Minibinder design against a bacterial glutaredoxin

The site on this bacterial glutaredoxin posed a problem of mixed chemistry. An exposed tryptophan and a proline offered nonpolar surface, but around them lay loop backbone and charged side chains, whose polar groups need new partners when a binder displaces water.

Target sequence: MINNNSAIIVYSTSWCGPCASAKRLLKEKGFSFDEVDIEENGMTREDLYEKTGGRTVPQIVVDGKTIGGYNNLLELESDGMLIV

Starting binder sequence: SMSREELLRVLEAYKAKMRELNKLLSDEERDRLMAAMRREDPELFAHFQRLDSLMRRFDPNSPADMAEMQRFLGGKADRILAFLDRMLARARQ

Computed backbone of the complex, before any changes:
């Protein structure tokens, strides 16, 4: 369950299509989240792995726990788990 | 064959074009555009899809990633970038 009190971070790049989709879905559902563009922040893929457990973008972290990428977010939305 | 410098230049061009597409299109508009582009040129669309997939995990500090990308883009980089330009032209319509 993800709700208005959840602390959400999206690790992304500006050019990544699924990254844009993940951010749009969260915005459309009314969630606040922090964006961390890994290129703007000088993060390597190893840095991303150490912070999130994954090397691909996007990585979506909720209350310090990585839920995965855009497909994982879609699954939660499909299951009614994104509640504003 | 494609040098490291040429590869990085191609990838920066790819990134710039994808940034613009992301700004221009909703998810629904992007899906419609991708379907149209796939119908028009399925082989080149498949190359574009593979580049997109590789880029999501690409590490320029990994020799293996560099070699894989060089092998993939050799001989097709200009065509993929032109394909992206056609997508942008349509997105701006």
């Amino acid at each position: 369950m993800i709700n208005n009190n959840s602390a959400i971070i999206v690790y992304s790049t500006s050019w990544c299509g699924p990254c844009a989709s993940a951010k749009r879905l969260l915005k459309e559902k009314g969630f606040s989240f922090d964006e961390v563009d890994i290129e703007e922040n000088g993060m390597t893929r190893e840095d991303l792995y150490e912070k999130t457990g994954g090397r691909t973008v996007p990585q979506i972290v909720v209350d310090g726990k990585t839920i995965g990428g855009y497909n994982n977010l879609l699954e939660l939305e499909s299951d009614g788990m994104l509640i504003v | 064959s494609m040098s490291r410098e040429e590869l990085l230049r191609v990838l920066e061009a790819y990134k710039a074009k994808m940034r613009e597409l992301n700004k221009l299109l909703s998810d629904e508009e992007r899906d419609r555009l991708m379907a149209a582009m796939r119908r028009e040129d399925p082989e080149l669309f498949a190359h574009f899809q593979r580049l997109d997939s590789l880029m999501r995990r690409f590490d320029p500090n990994s020799p293996a990633d560099m070699a894989e990308m060089q092998r993939f883009l050799g001989g097709k980089a200009d065509r993929i970038l032109a394909f992206l330009d056609r997508m942008l032209a349509r997105a701006r319509q």

The 93-residue helical binder met the target's W15 with Y14, K15, M18, R19 and M55. Its second helix faced the target's S21 and R24, and its residues 56 to 59 lay near the target's R45, T56 and V57. Every structure and effect here came from comparing computed models, and nothing was measured. Each round was built on and judged against the reference, the best design up to then.

Round 1 introduced M55F/R57D, and binding was predicted to weaken greatly. Binder F55 still lay against the target's W15, but D57 only grazed the target's T56, where arginine had rested. Binder R56 and F58 also lost their backbone hydrogen bonds to the target's V57 and R45, respectively. Either swap could have unsettled this stretch, and the starting design remained the reference.

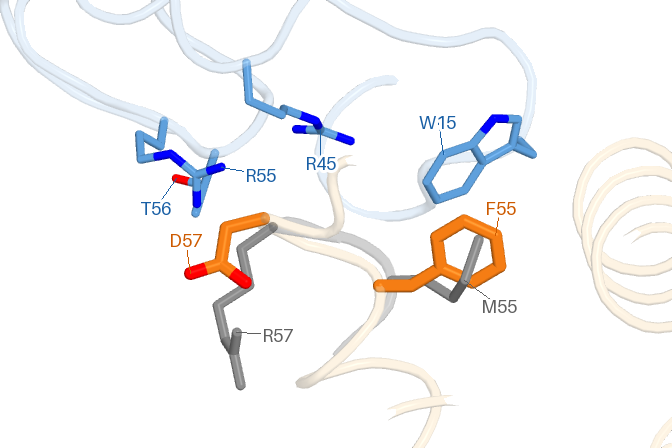
Close-up of M55F/R57D near target W15, R45, R55 and T56, with old side chains gray, new ones orange and target residues blue. These views use one predicted model apiece and draw its polar contacts as dashes; the description keeps to bonds found in a majority of the models.

In round 2, D27T/S53E was a large predicted gain for binding. In the binder's second helix, T27 kept aspartate's hydrogen bond and packing with the target's S21 but gave up the salt bridge to R24. That target arginine now bonded to the backbone of binder N22 and L25, so removing the charge may have freed it for a better arrangement. Binder E53 made no lasting contact, though its share could not be separated. This became the reference.

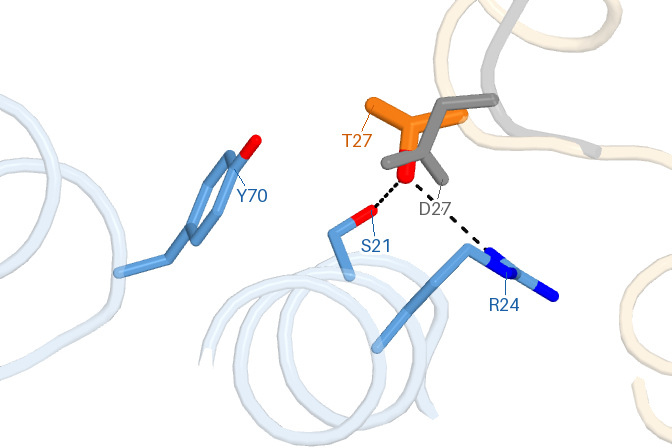
Close-up of D27T with target S21, R24 and Y70.

With K15Q/R30Q/R56K/R57M in round 3, the binder was predicted to be a far looser partner. The model could not place it reliably, leaving no new contacts to read. The swaps removed binder K15's salt bridge to the target's E39 and replaced arginines that had lain against the target's G17, P18 and T56. No single swap could be blamed, and none was kept.

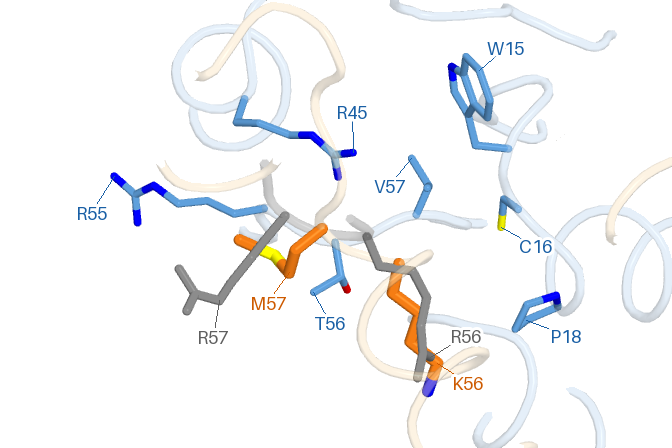
Close-up of R56K/R57M with target W15, C16, P18, R45, R55, T56 and V57.

Predicted affinity for round 4's R19L/T27E/R56E/F58H variant fell steeply, again without a trustworthy bound structure. Leucine could not reproduce binder R19's hydrogen bond to the target's S14, and the glutamates changed the charge beside the target's R24 and V57. Any of these might have mattered, and the set was dropped.

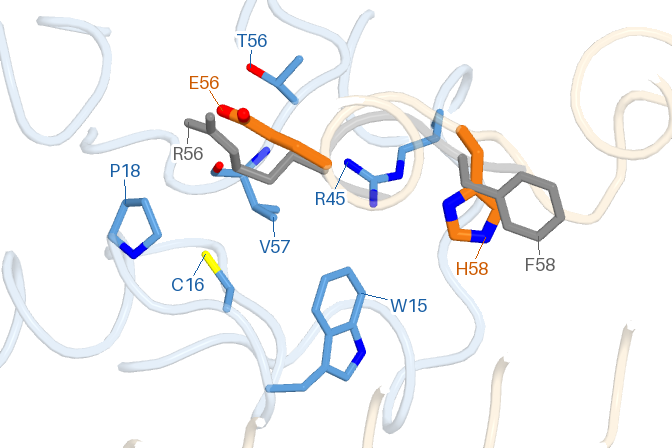
Close-up of R56E/F58H with target W15, C16, P18, R45, T56 and V57.

Modeling suggested that, upon K15V/R30N in round 5, the binder lost affinity. Valine still touched the target's W15 but could not pair with E39, while binder N30 hardly reached the target, where arginine had leaned on G17. Binder Y14 and R19 also slipped off W15. New hydrogen bonds from binder N22 and T27 apparently did not compensate, and the reference stood.

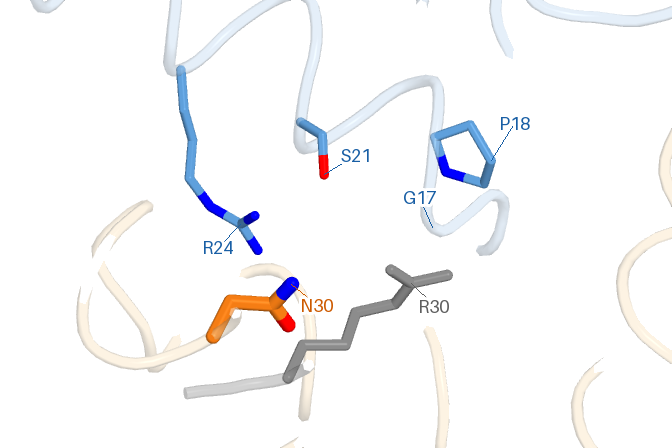
Close-up of R30N with target G17, P18, S21 and R24.

Round 6 brought in D31N/D52E, and binding was predicted to improve. Binder N31, like the aspartate before it, had no stable contact, and the longer E52 in the third helix just brushed the target's G17 and P18. The gain may have been indirect, since binder N22 and R56 added hydrogen bonds to the target backbone at C16 and V57, respectively, even as some packing was lost. Both swaps entered the reference.

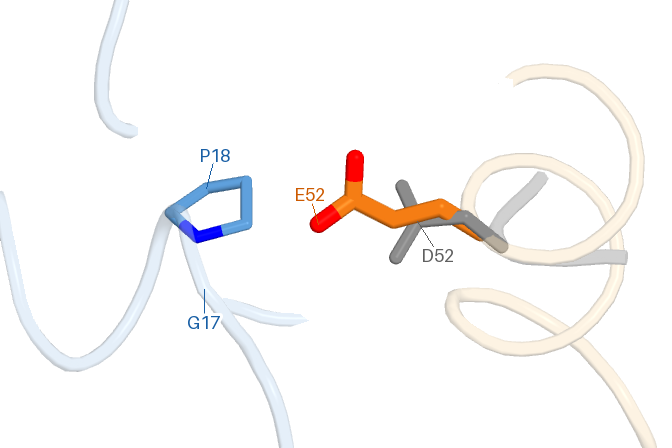
Close-up of D52E with target G17 and P18.

In round 7, V10A/E29A/F45L/R56S came out as a modeled gain for binding. Only binder position 56 touched the target. Serine lost arginine's side-chain contacts with the target's T56 and V57 but kept the main-chain hydrogen bonds to R45 and V57, suggesting that the long cation was dispensable. Binder T27 gained hydrogen bonds to the target's E28, although binder R30 drew near the like-charged R24. All four swaps were carried forward, with the credit unassigned.

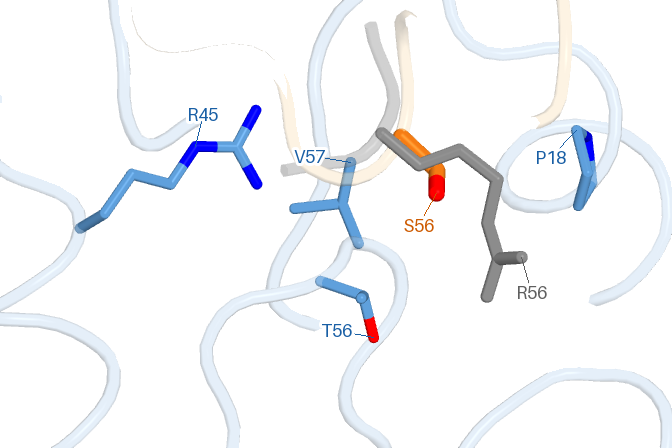
Close-up of R56S with target P18, R45, T56 and V57.

Round 8's K15V/S26V was expected to make the binder a much looser partner. Valine at binder position 15 again forfeited the salt bridge to the target's E39, although binder R19 took it up. Binder V26, in a loop, lost serine's faint contact with the target, and binder N22 let go of the target's C16, A20 and R24. Replacing a charge pair evidently did not preserve the fit, and the variant was discarded.

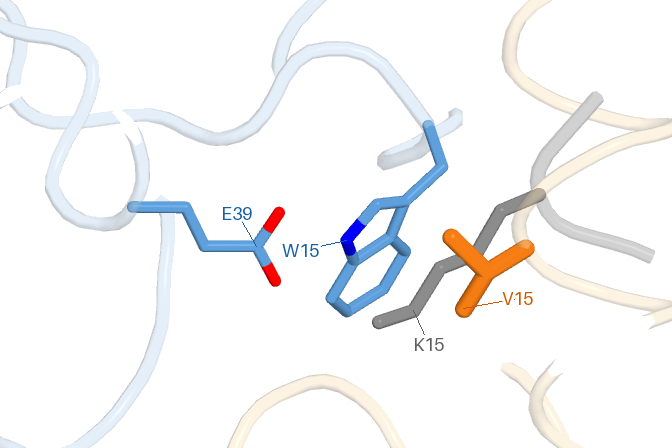
Close-up of K15V with target W15 and E39.

For Y14R/F58G in round 9, predicted affinity went sharply down. Binder Y14 had only skimmed the target's W15, and arginine made no steady contact. Binder G58 lost the backbone hydrogen bond to the target's R45, and binder T27 parted from the target's E28. Glycine can form the same backbone bond, so the aromatic ring may have been holding the loop in position. Neither swap was retained.

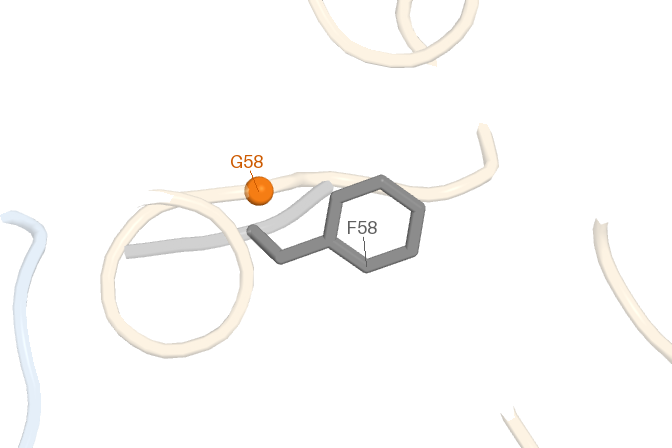
Close-up of F58G, with no target residue near enough to be drawn.

Modeling suggested that the binder retained its affinity upon A36R/G74D in round 10. Neither binder position, one in the second helix and one in a loop, engaged the target before or after. The added charges presumably stayed in solvent, and the reference was unchanged.

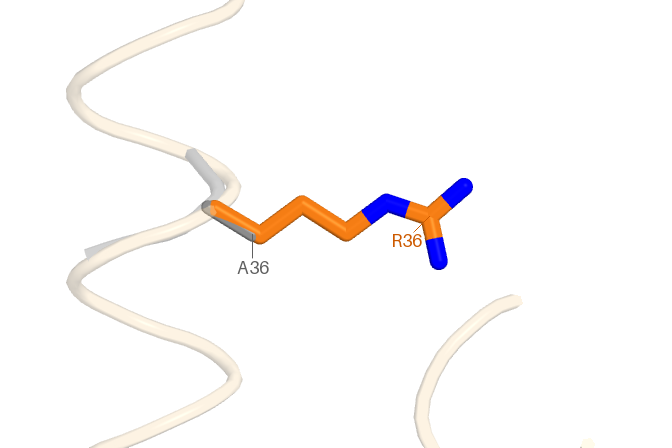
Close-up of A36R, with no target residue near enough to be drawn.

When round 11 introduced N22V/S56Q, binding was predicted to stay about the same. Binder V22 still packed against the target's A20 but lost asparagine's hydrogen bonds to S14, C16 and R24. Binder Q56 kept serine's main-chain bonds, reached the target's P18 and added a hydrogen bond to the V57 backbone. A loss and a gain may have cancelled, and the reference stayed.

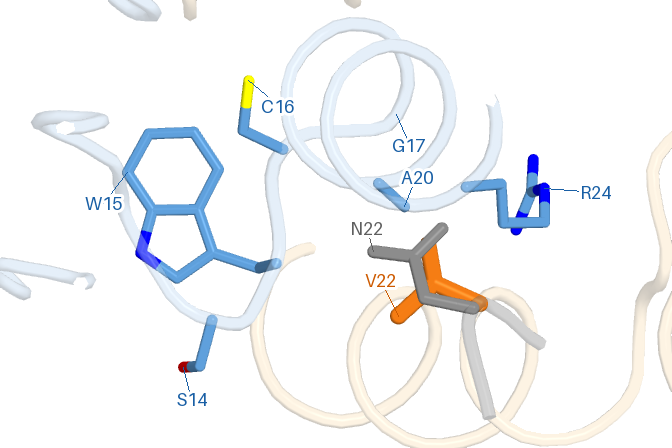
Close-up of N22V with target S14, W15, C16, G17, A20 and R24.

In round 12, Y14H/K15I was a heavy predicted loss for binding. Binder H14 fell out of touch with the target's W15, while I15 packed on that ring but offered E39 no charge. Binder T27's bonds to the target's E28 also disappeared. The result fitted a need for lysine's cationic tip, without isolating it, and the pair was set aside.

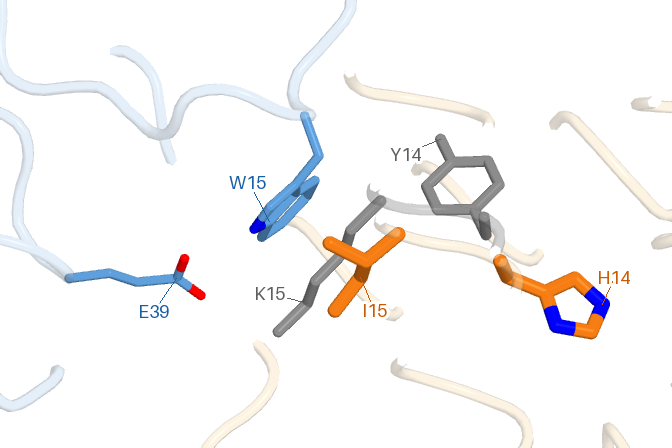
Close-up of Y14H/K15I with target W15 and E39.

With E52Q/F58W in round 13, the binder was modeled as an essentially unchanged partner. Binder Q52 brushed the target's G17 and P18 as glutamate had, so charge seemed unimportant there. Binder W58 preserved the backbone bond to the target's R45, consistent with a large ring supporting the loop, though binder D59 lost its packing there. The reference was kept.

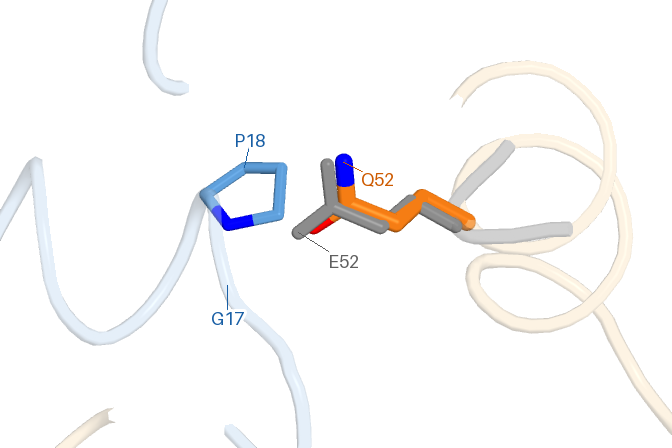
Close-up of E52Q with target G17 and P18.

Predicted affinity for round 14's N22V/M55S variant went down. Binder V22 shed the same hydrogen bonds as in round 11, this time without Q56. Binder S55 still met the target's W15 but offered less nonpolar surface than methionine, and binder F58 lost its bond to the target's R45. The comparison cast suspicion on M55S, though an uncompensated N22V could also explain it. Neither was adopted.

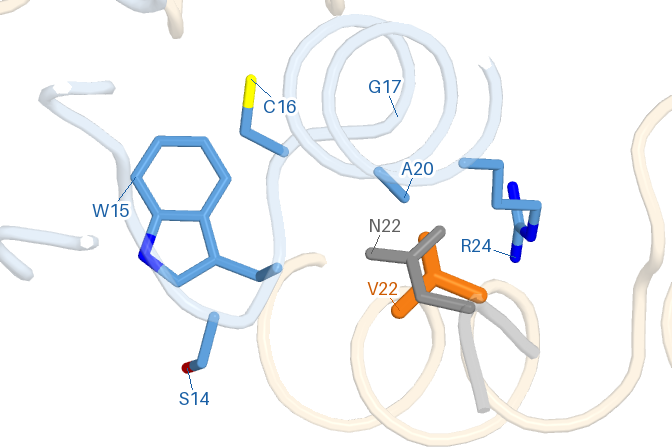
Close-up of N22V with target S14, W15, C16, G17, A20 and R24.

Modeling suggested that, upon M55W/S56Y in round 15, the binder lost much of its affinity. Binder W55 remained against the target's W15, but Y56 rested on the target's T56 and lost serine's main-chain bonds to R45 and V57. Since long, flexible arginine and glutamine had kept those bonds, the rigid bulk of neighboring rings was a plausible cause. The reference held.

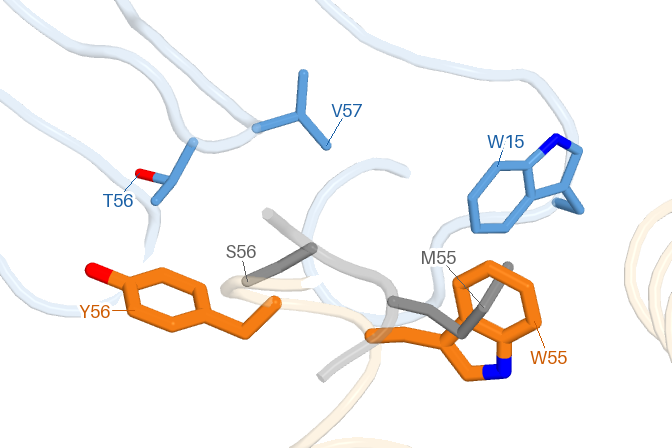
Close-up of M55W/S56Y with target W15, T56 and V57.

Round 16 introduced Y14M/K15H/L25D/T27D, and binding was predicted to weaken severely. Binder M14 did not engage the target, and H15 hydrogen-bonded to the target's S14 and W15 but lost E39. Binder D25 lost the backbone bond to the target's R24. Binder D27 regained the salt bridge to R24 but sat near the target's E28, trading threonine's hydrogen bonds for likely repulsion. These swaps were dropped.

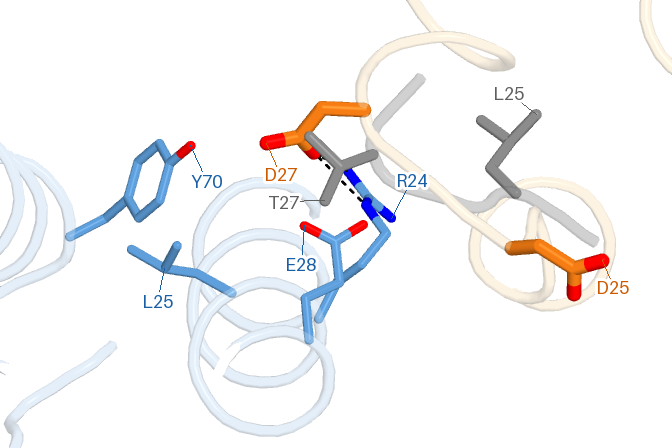
Close-up of L25D/T27D with target R24, L25, E28 and Y70.

The best design was the round 7 reference, carrying V10A/D27T/E29A/D31N/F45L/D52E/S53E/R56S. Its interface was modeled with confidence, and its predicted binding was far stronger than that of the starting design.

Final binder sequence: SMSREELLRALEAYKAKMRELNKLLSTEARNRLMAAMRREDPELLAHFQRLEELMSRFDPNSPADMAEMQRFLGGKADRILAFLDRMLARARQ

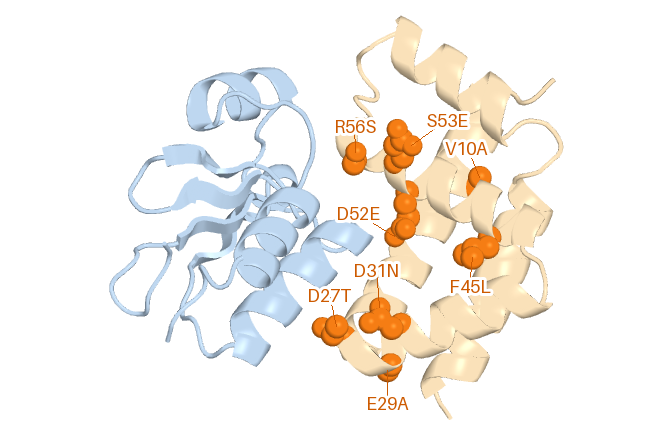
The whole final complex, with the target pale blue, the binder pale orange and side chains that differ from the start as orange spheres.

The predictions favored covering the target's W15 with long, flexible binder side chains at K15, M18, R19 and M55, with K15 also pairing with the target's E39 and R19 bonding to S14. Every variant that replaced K15 or M55 fared worse, though always alongside other swaps. Beside the target's R24 and E28, they favored neutral threonine over an acid at binder position 27, with the backbone of N22 and L25 available to R24. Asparagine at 22 also bonded to the target's loop backbone, although valine was tolerated together with Q56.

Near the target's R45 and V57, the models favored intact main-chain hydrogen bonds, with serine or glutamine at binder position 56 and a large aromatic residue at 58. Variants with rings at 55 or 56, glycine at 58, or replacements for Y14 or R57 were all disfavored, making these, along with loss of the K15 charge, the changes to avoid.